Interviewer: The target is holo-[acyl-carrier-protein] synthase from Bacillota: MIFGIGTDIFLMSRIAKQAISDGDPFIMRSYTEKERKESKNHNNLEIYYATRFSAKEAVYKSISKIGLEFRPEEIEILCDLDGCPRVFLYGKTEQALSQKTSKKYAVFISISYDTEYCSTFAVAEIF

The starting nanobody, numbered sequentially, is: QVQLVESGGGLVQPGRSLRLSCAASGYTISNSINAWYRQAPGKQRELVASIFSFGSTYYADSVKGRFTISRDNGKNTVYLQMNSLKPEDTAVYYCNVGFLRYWGQGTQVTVSS

In silico complex, binder last:
């Protein structure tokens, strides 16, 4: 059963390249270590960080009705071996969703972008 | 051109309150992430609070329950209400809008008896 859906449109130039390079506290706090490591293999850091932040917002919107605060560090977006983005939830975000769904949930995303904008879509499913 | 005008800093006694304001022009704050940072002498700049486009907020543990970030989209202004101020809150406070892109010049907050 679909529990919720979320979408986000993000102007990718909003992310300051300098903040990524300098390890700004917001970047360090909003992205997991694995995401920051994965970004080093991406040919465009601005696109990487923008698309993942937009995906985190889309995921949040798909589940926010449970009364959850947005904690982007708890919503991890990593690509599998086929290049498909996968969602991993942690901390208070994971605990709240697991409690509401009796741990029988899945969250899926899709990411698309052009030169200026990315679009992300998330579906939260319960069984 | 994006301009940020910060105000509301100053010298106050412990336990008092201040409200910081950051009025933006040339950029619409409602569609972005807005934040307050601070930097004390000899320390690294730290994120104090953030407000996201859909209104959710984030606070550093050291200020949680005492500080409130908000915004007025009609005035294109982001605020930091700082209650129960402590000497360790003494720092230069910086407004950030546009998801880390635009920064204010900073406003000094000094909490001392």
């Amino acid at each position: 059963m679909i529990f919720g859906i979320g979408t986000d449109i993000f102007l990718m130039s909003r992310i300051a390249k300098q903040a990524i390079s300098d390890g700004d506290p917001f970047i360090m706090r909003s992205y997991t270590e694995k995401e920051r490591k994965e970004s080093k293999n991406h040919n465009n850091l601005e696109i990487y960080y923008a698309t993942r932040f937009s995906a985190k917002e889309a995921v949040y919107k798909s589940i926010s009705k449970i009364g959850l605060e947005f904690r982007p560090e708890e919503i991890e977006i990593l690509c599998d071996l086929d290049g498909c983005p996968r969602v991993f939830l942690y901390g208070k975000t994971e605990q709240a969703l697991s409690q509401k769904t009796s741990k029988k949930y899945a969250v899926f995303i899709s990411i698309s972008y052009d030169t200026e904008y990315c679009s992300t879509f998330a579906v939260a499913e319960i069984f | 051109q994006v301009q940020l005008v910060e105000s509301g800093g100053g010298l106050v006694q412990p336990g008092r309150s201040l409200r910081l304001s950051c009025a933006a022009s040339g950029y619409t704050i409602s569609n972005s992430i807005n934040a307050w940072y601070r930097q004390a002498p000899g320390k690294q700049r730290e994120l104090v609070a953030s407000i996201f486009s859909f209104g959710s907020t984030y606070y550093a543990d050291s200020v949680k329950g005492r500080f409130t970030i908000s915004r007025d989209n009609g005035k294109n202004t982001v605020y930091l209400q700082m209650n129960s101020l402590k000497p360790e809150d003494t720092a230069v406070y910086y407004c950030n809008v546009g998801f880390l892109r635009y920064w204010g010049q900073g406003t000094q907050v000094t909490v001392s008896s």

All structures and binding effects here are predictions, not measurements.

The first step is I33V+S50K. What do the original residues touch?

Designer: I33 in CDR1 rests on target F26 and F53, while S50 in CDR2 grazes F26. The pair is computed to be strongly unfavorable, with no reliable pose. Trimming a hydrophobic contact or putting a charge beside it could be responsible.

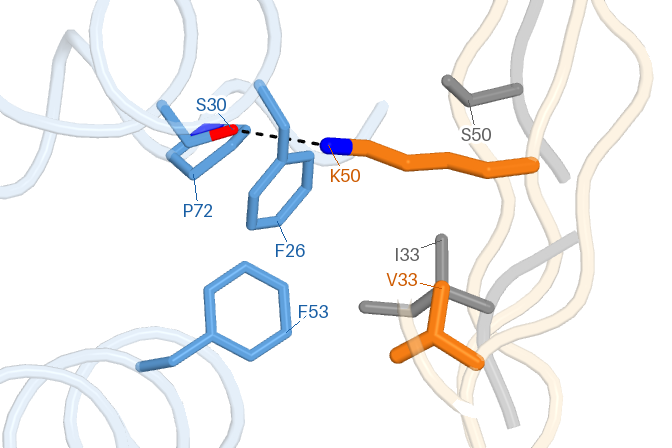
I33V+S50K near target F26 and F53, with old side chains gray, new ones orange and target residues blue. Here and below, any dashes link polar atoms that lie close in one sampled model; only those that persist from model to model count as bonds in the text.

Interviewer: What about F99L in CDR3?

Designer: F99 sits against target F10, R14, I15, F26 and F53. Leucine is computed to be unfavorable, and the binder's placement becomes uncertain. It probably cannot fill the space the ring occupies.

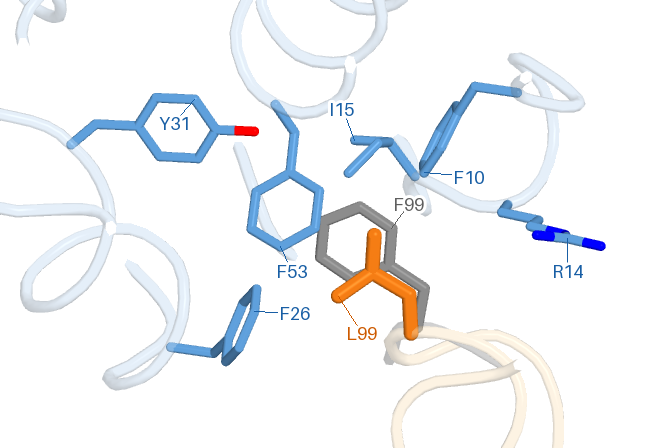
F99L among target F10, R14, I15, F26 and F53.

Interviewer: And F52Y in CDR2?

Designer: F52 meets target F26, F53 and F70. Adding the hydroxyl is computed to be favorable, so this becomes the baseline, the design later steps build on. Y52 contacts F53, F70 and P72, while binder F99 leaves target R14. Tyrosine may help by reaching farther while staying aromatic.

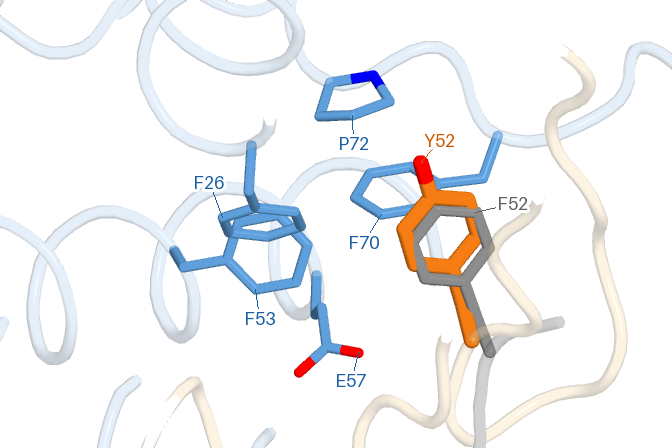
F52Y with target F26, F53, F70 and P72.

Interviewer: How does L100P fare?

Designer: L100 in CDR3 lies on target I20 and F26. Proline is computed to be unfavorable. It touches A16 and I20, the pose shifts, and binder S56 loses its hydrogen bond and packing with target F70. Proline's constrained backbone may distort the loop.

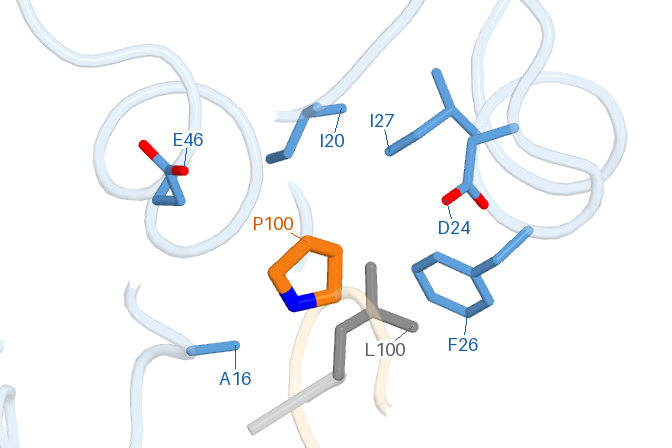
L100P near target A16, I20 and F26.

Interviewer: What happens with Y102R?

Designer: Y102 in CDR3 only brushes target S13, yet arginine is computed to be strongly unfavorable. No dependable pose emerges, and so slight a contact does not explain why.

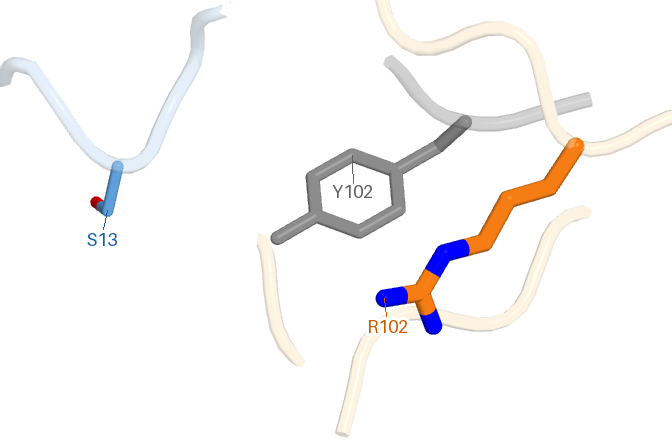
Y102R beside target S13.

Interviewer: And F99V?

Designer: In this baseline, F99 contacts target F26, Y49, A50 and F53. The mutation is computed to be strongly unfavorable. Valine makes backbone hydrogen bonds with R14 and A16 and touches I15 and F26, but binder Y37 loses target P25, and binder L100 loses F26. Those bonds apparently cannot replace the ring's reach.

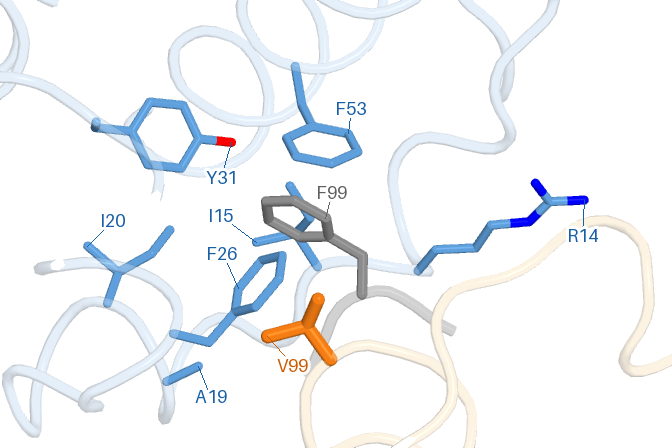
F99V with target R14, I15, F26 and F53.

Interviewer: What does G98I do?

Designer: G98 in CDR3 scarcely reaches target R14. Isoleucine is computed to be favorable and joins the baseline. It covers target F26, while binder F99 trades F26 for I20 and a backbone hydrogen bond with A16. Binder L100 gains target R14, though binder S56 lets go of target F70. The added hydrophobic bulk seems to resettle the loop.

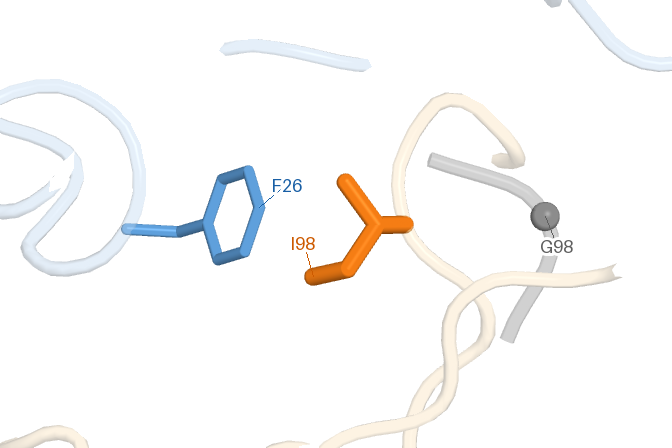
G98I beside target F26.

Interviewer: What about N31G in CDR1?

Designer: N31 now has only a glancing contact with target R14. Glycine is computed to be neutral, so the baseline stays. It also skims R14, while binder R101 gains target A19 and binder L100 loses R14. The asparagine side chain appears dispensable.

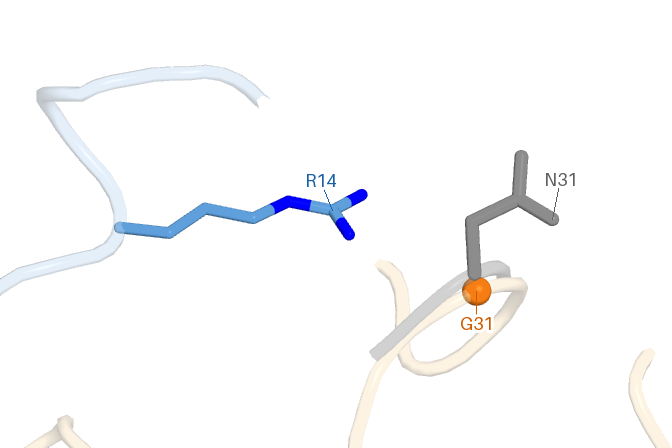
N31G near target R14.

Interviewer: How about F54R in CDR2?

Designer: F54 lies against target E57, Y60, K61 and F70. The swap is computed to be unfavorable. Arginine keeps only K61, putting positive charges close together, so repulsion and lost packing are both plausible causes.

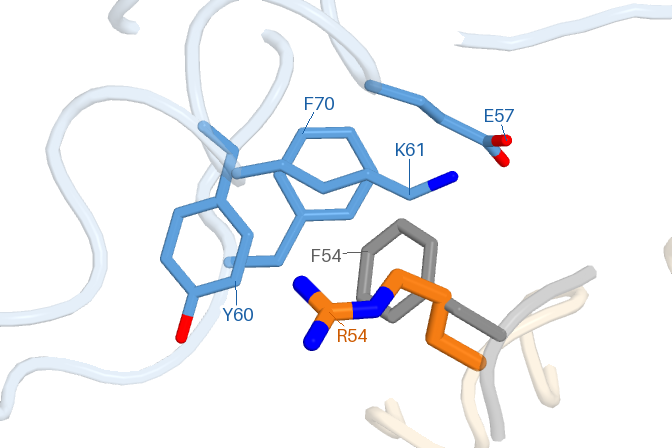
F54R with target E57, Y60, K61 and F70.

Interviewer: What comes of Y58D+L100T?

Designer: Y58 in CDR2 leans on target R29, and L100 on target R14. Together the mutations are computed to be favorable, and both enter the baseline. D58 forms a salt bridge with R29, binder Y59 gains a backbone hydrogen bond to it, and T100 keeps R14. Charge pairing is an attractive explanation, but neither mutation is tested alone.

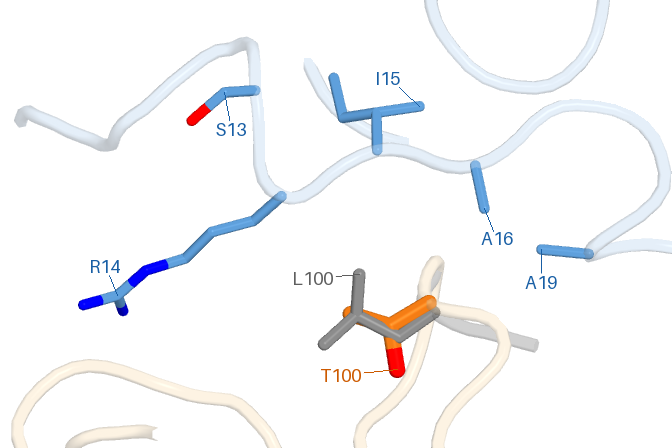
L100T near target R14, I15 and A16.

Interviewer: And Y52R+D58E?

Designer: Y52 contacts target F26, F53, F70 and P72, and D58 pairs with R29. This step is computed to be strongly unfavorable. R52 touches F53, E57 and F70 but loses F26 and P72, although binder F99 regains F26. E58 touches R29 without the salt bridge and approaches the like-charged target E73. Either mutation could be costly.

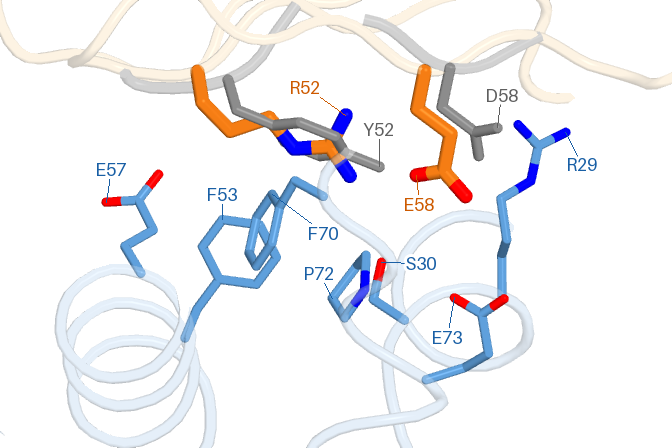
Y52R+D58E with target R29, F53, E57, F70 and E73.

Interviewer: What about Y27D+F54D?

Designer: Binder Y27 in CDR1 rests on target R14, and binder F54 on target K61. The combination is computed to be strongly unfavorable, leaving no trustworthy pose. Although both partners are positive, short aspartates may supply less than the rings' packing does.

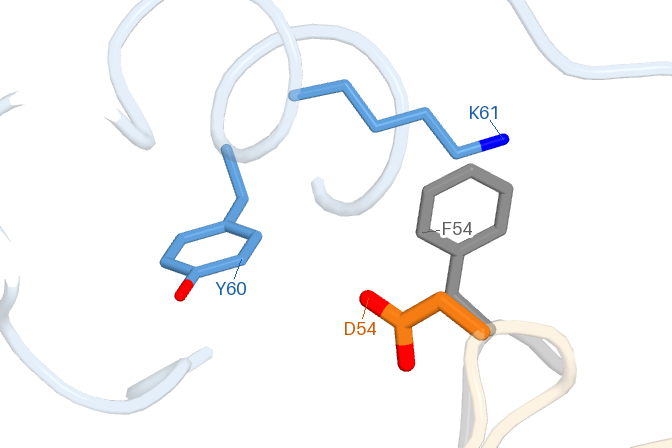
F54D near target Y60 and K61.

Interviewer: How does S53V+F99Y turn out?

Designer: Binder S53 in CDR2 hydrogen-bonds to target E57 through both backbone and side chain. F99 bonds to target A16 through the backbone and contacts I20, Y49, A50 and F53. Changing both is computed to be strongly unfavorable, and the pose is unresolved. Valine removes a bonding hydroxyl and tyrosine adds one in hydrophobic surroundings; either might hurt.

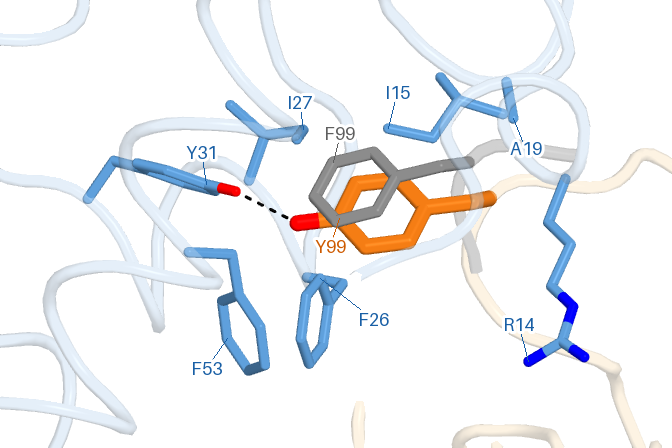
F99Y near target I15, F26, Y31 and F53.

Interviewer: And F54L+Y59W?

Designer: F54 touches target K61, and Y59 in CDR2 bonds to target R29 through its backbone. The pair is computed to be neutral, leaving the baseline unchanged. L54 contacts Y60 and K61, and W59 keeps the bond. Leucine likely supplies enough hydrophobic surface, and a backbone bond need not depend on the side chain.

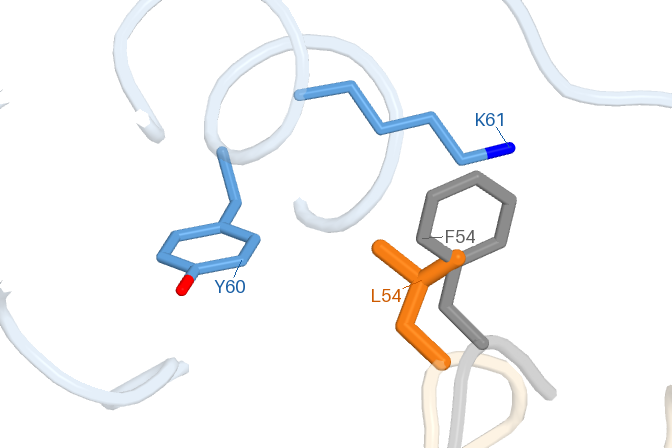
F54L with target Y60 and K61.

Interviewer: What about F54D+I98Y?

Designer: F54 rests on target K61, and I98 on target F26. This pairing is computed to be strongly unfavorable, with no credible pose. Aspartate at 54 is again suspect, but it never appears alone, and tyrosine could crowd F26.

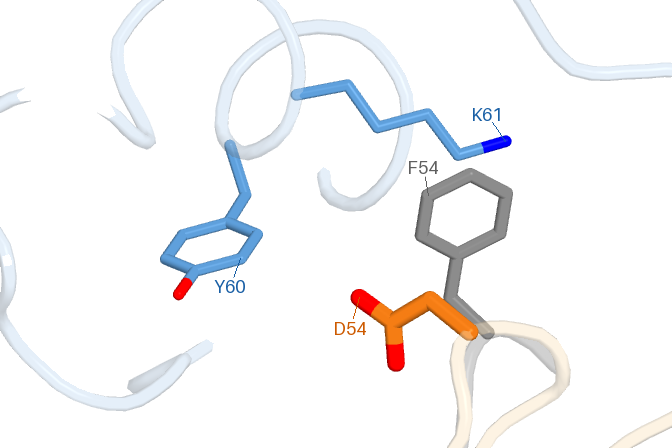
F54D beside target Y60 and K61.

Interviewer: What does F99I do?

Designer: F99 has its backbone bond to target A16 and its contacts with I20, Y49, A50 and F53. Isoleucine is computed to be strongly unfavorable. It touches I15 and F26 instead, and binder Y27 loses target R14. As with valine and leucine, hydrophobicity without the ring's shape seems insufficient.

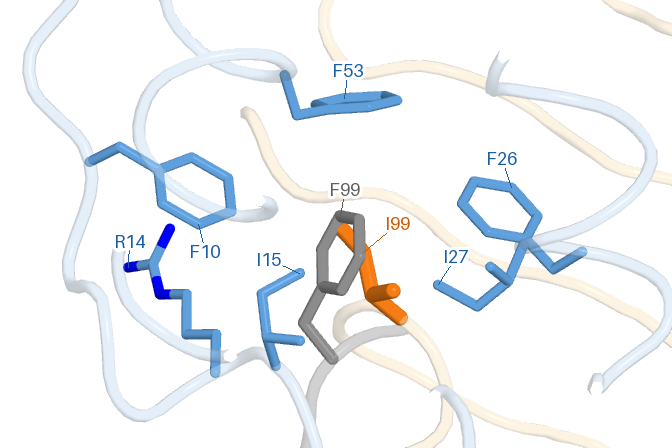
F99I with target I15, F26 and F53.

Interviewer: And S50Q+F99L?

Designer: S50 grazes target F26, while F99 holds those same contacts. The double mutation is computed to be strongly unfavorable. Q50 reaches F26, L99 touches only F26 and Y49, and binder D58 adds packing on target R29. Binder Y52 loses F26, and binder R101 loses target A16. Leucine's earlier result makes it suspect, though glutamine may contribute.

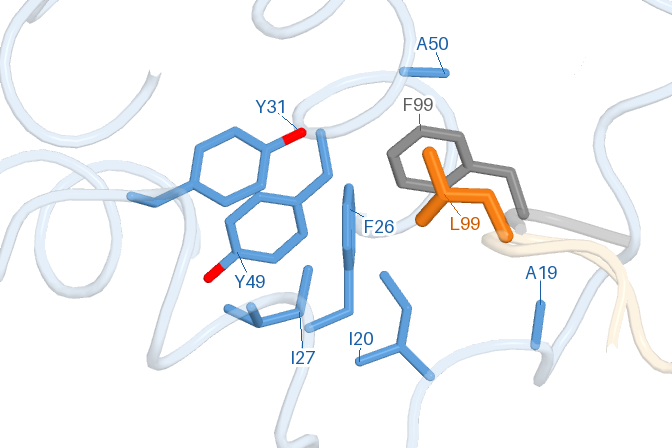
F99L near target I20, F26, Y49 and A50.

Interviewer: What about T100A?

Designer: T100 lies against target R14. Alanine is computed to be neutral, so threonine stays. A100 makes a backbone hydrogen bond with R14, while binder F99 loses target I20. The threonine side chain seems nonessential.

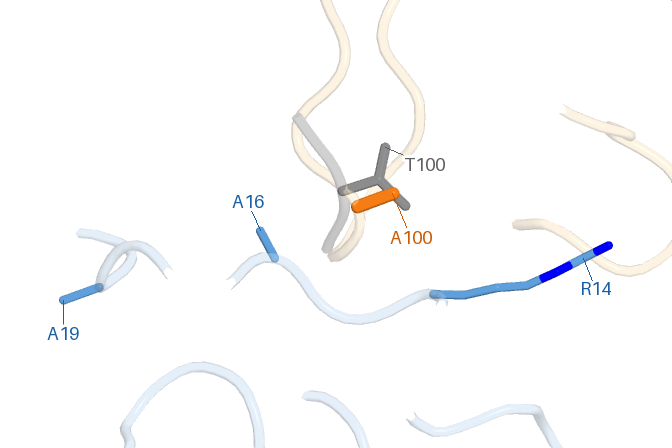
T100A near target R14, A16 and A19.

Interviewer: Which design comes out best overall?

Designer: The one carrying F52Y+Y58D+G98I+L100T. It is computed to be far more favorable than the start, with a confidently predicted interface.

Its sequence is: QVQLVESGGGLVQPGRSLRLSCAASGYTISNSINAWYRQAPGKQRELVASIYSFGSTDYADSVKGRFTISRDNGKNTVYLQMNSLKPEDTAVYYCNVIFTRYWGQGTQVTVSS

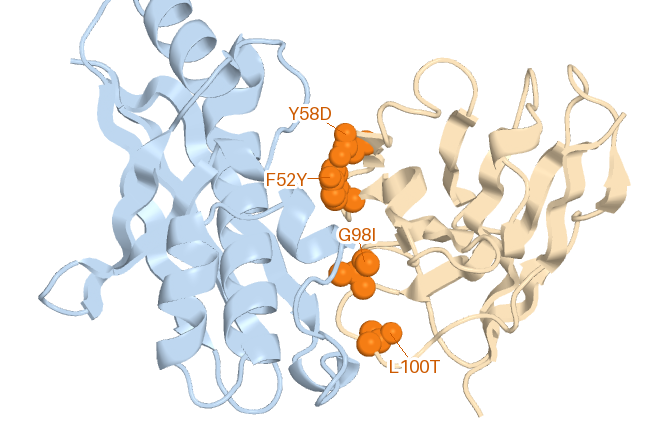
The final complex, with the target pale blue, the binder pale orange and the mutated side chains as orange spheres.

Interviewer: So what does this target want from a binder?

Designer: The predictions favor hydrophobic cover around target F26 and F53. Binder I33, Y52 and I98 supply it, with framework Y37 and L47 against neighboring target P25. They especially favor phenylalanine at binder 99, reaching target I20, Y49, A50 and F53.

Around that core, the favored design has binder D58 paired with target R29, binder S53 bonded to target E57, and a hydrophobic residue at 54 against target K61. Binder positions 31, 59 and 100 tolerate some change.

The predictions argue against aliphatic replacements at 99, proline at 100, and arginine at 54 or 102. Aspartate at 54, larger residues at 50, and arginine at 52 with glutamate at 58 also look risky, though that evidence comes only from paired mutations.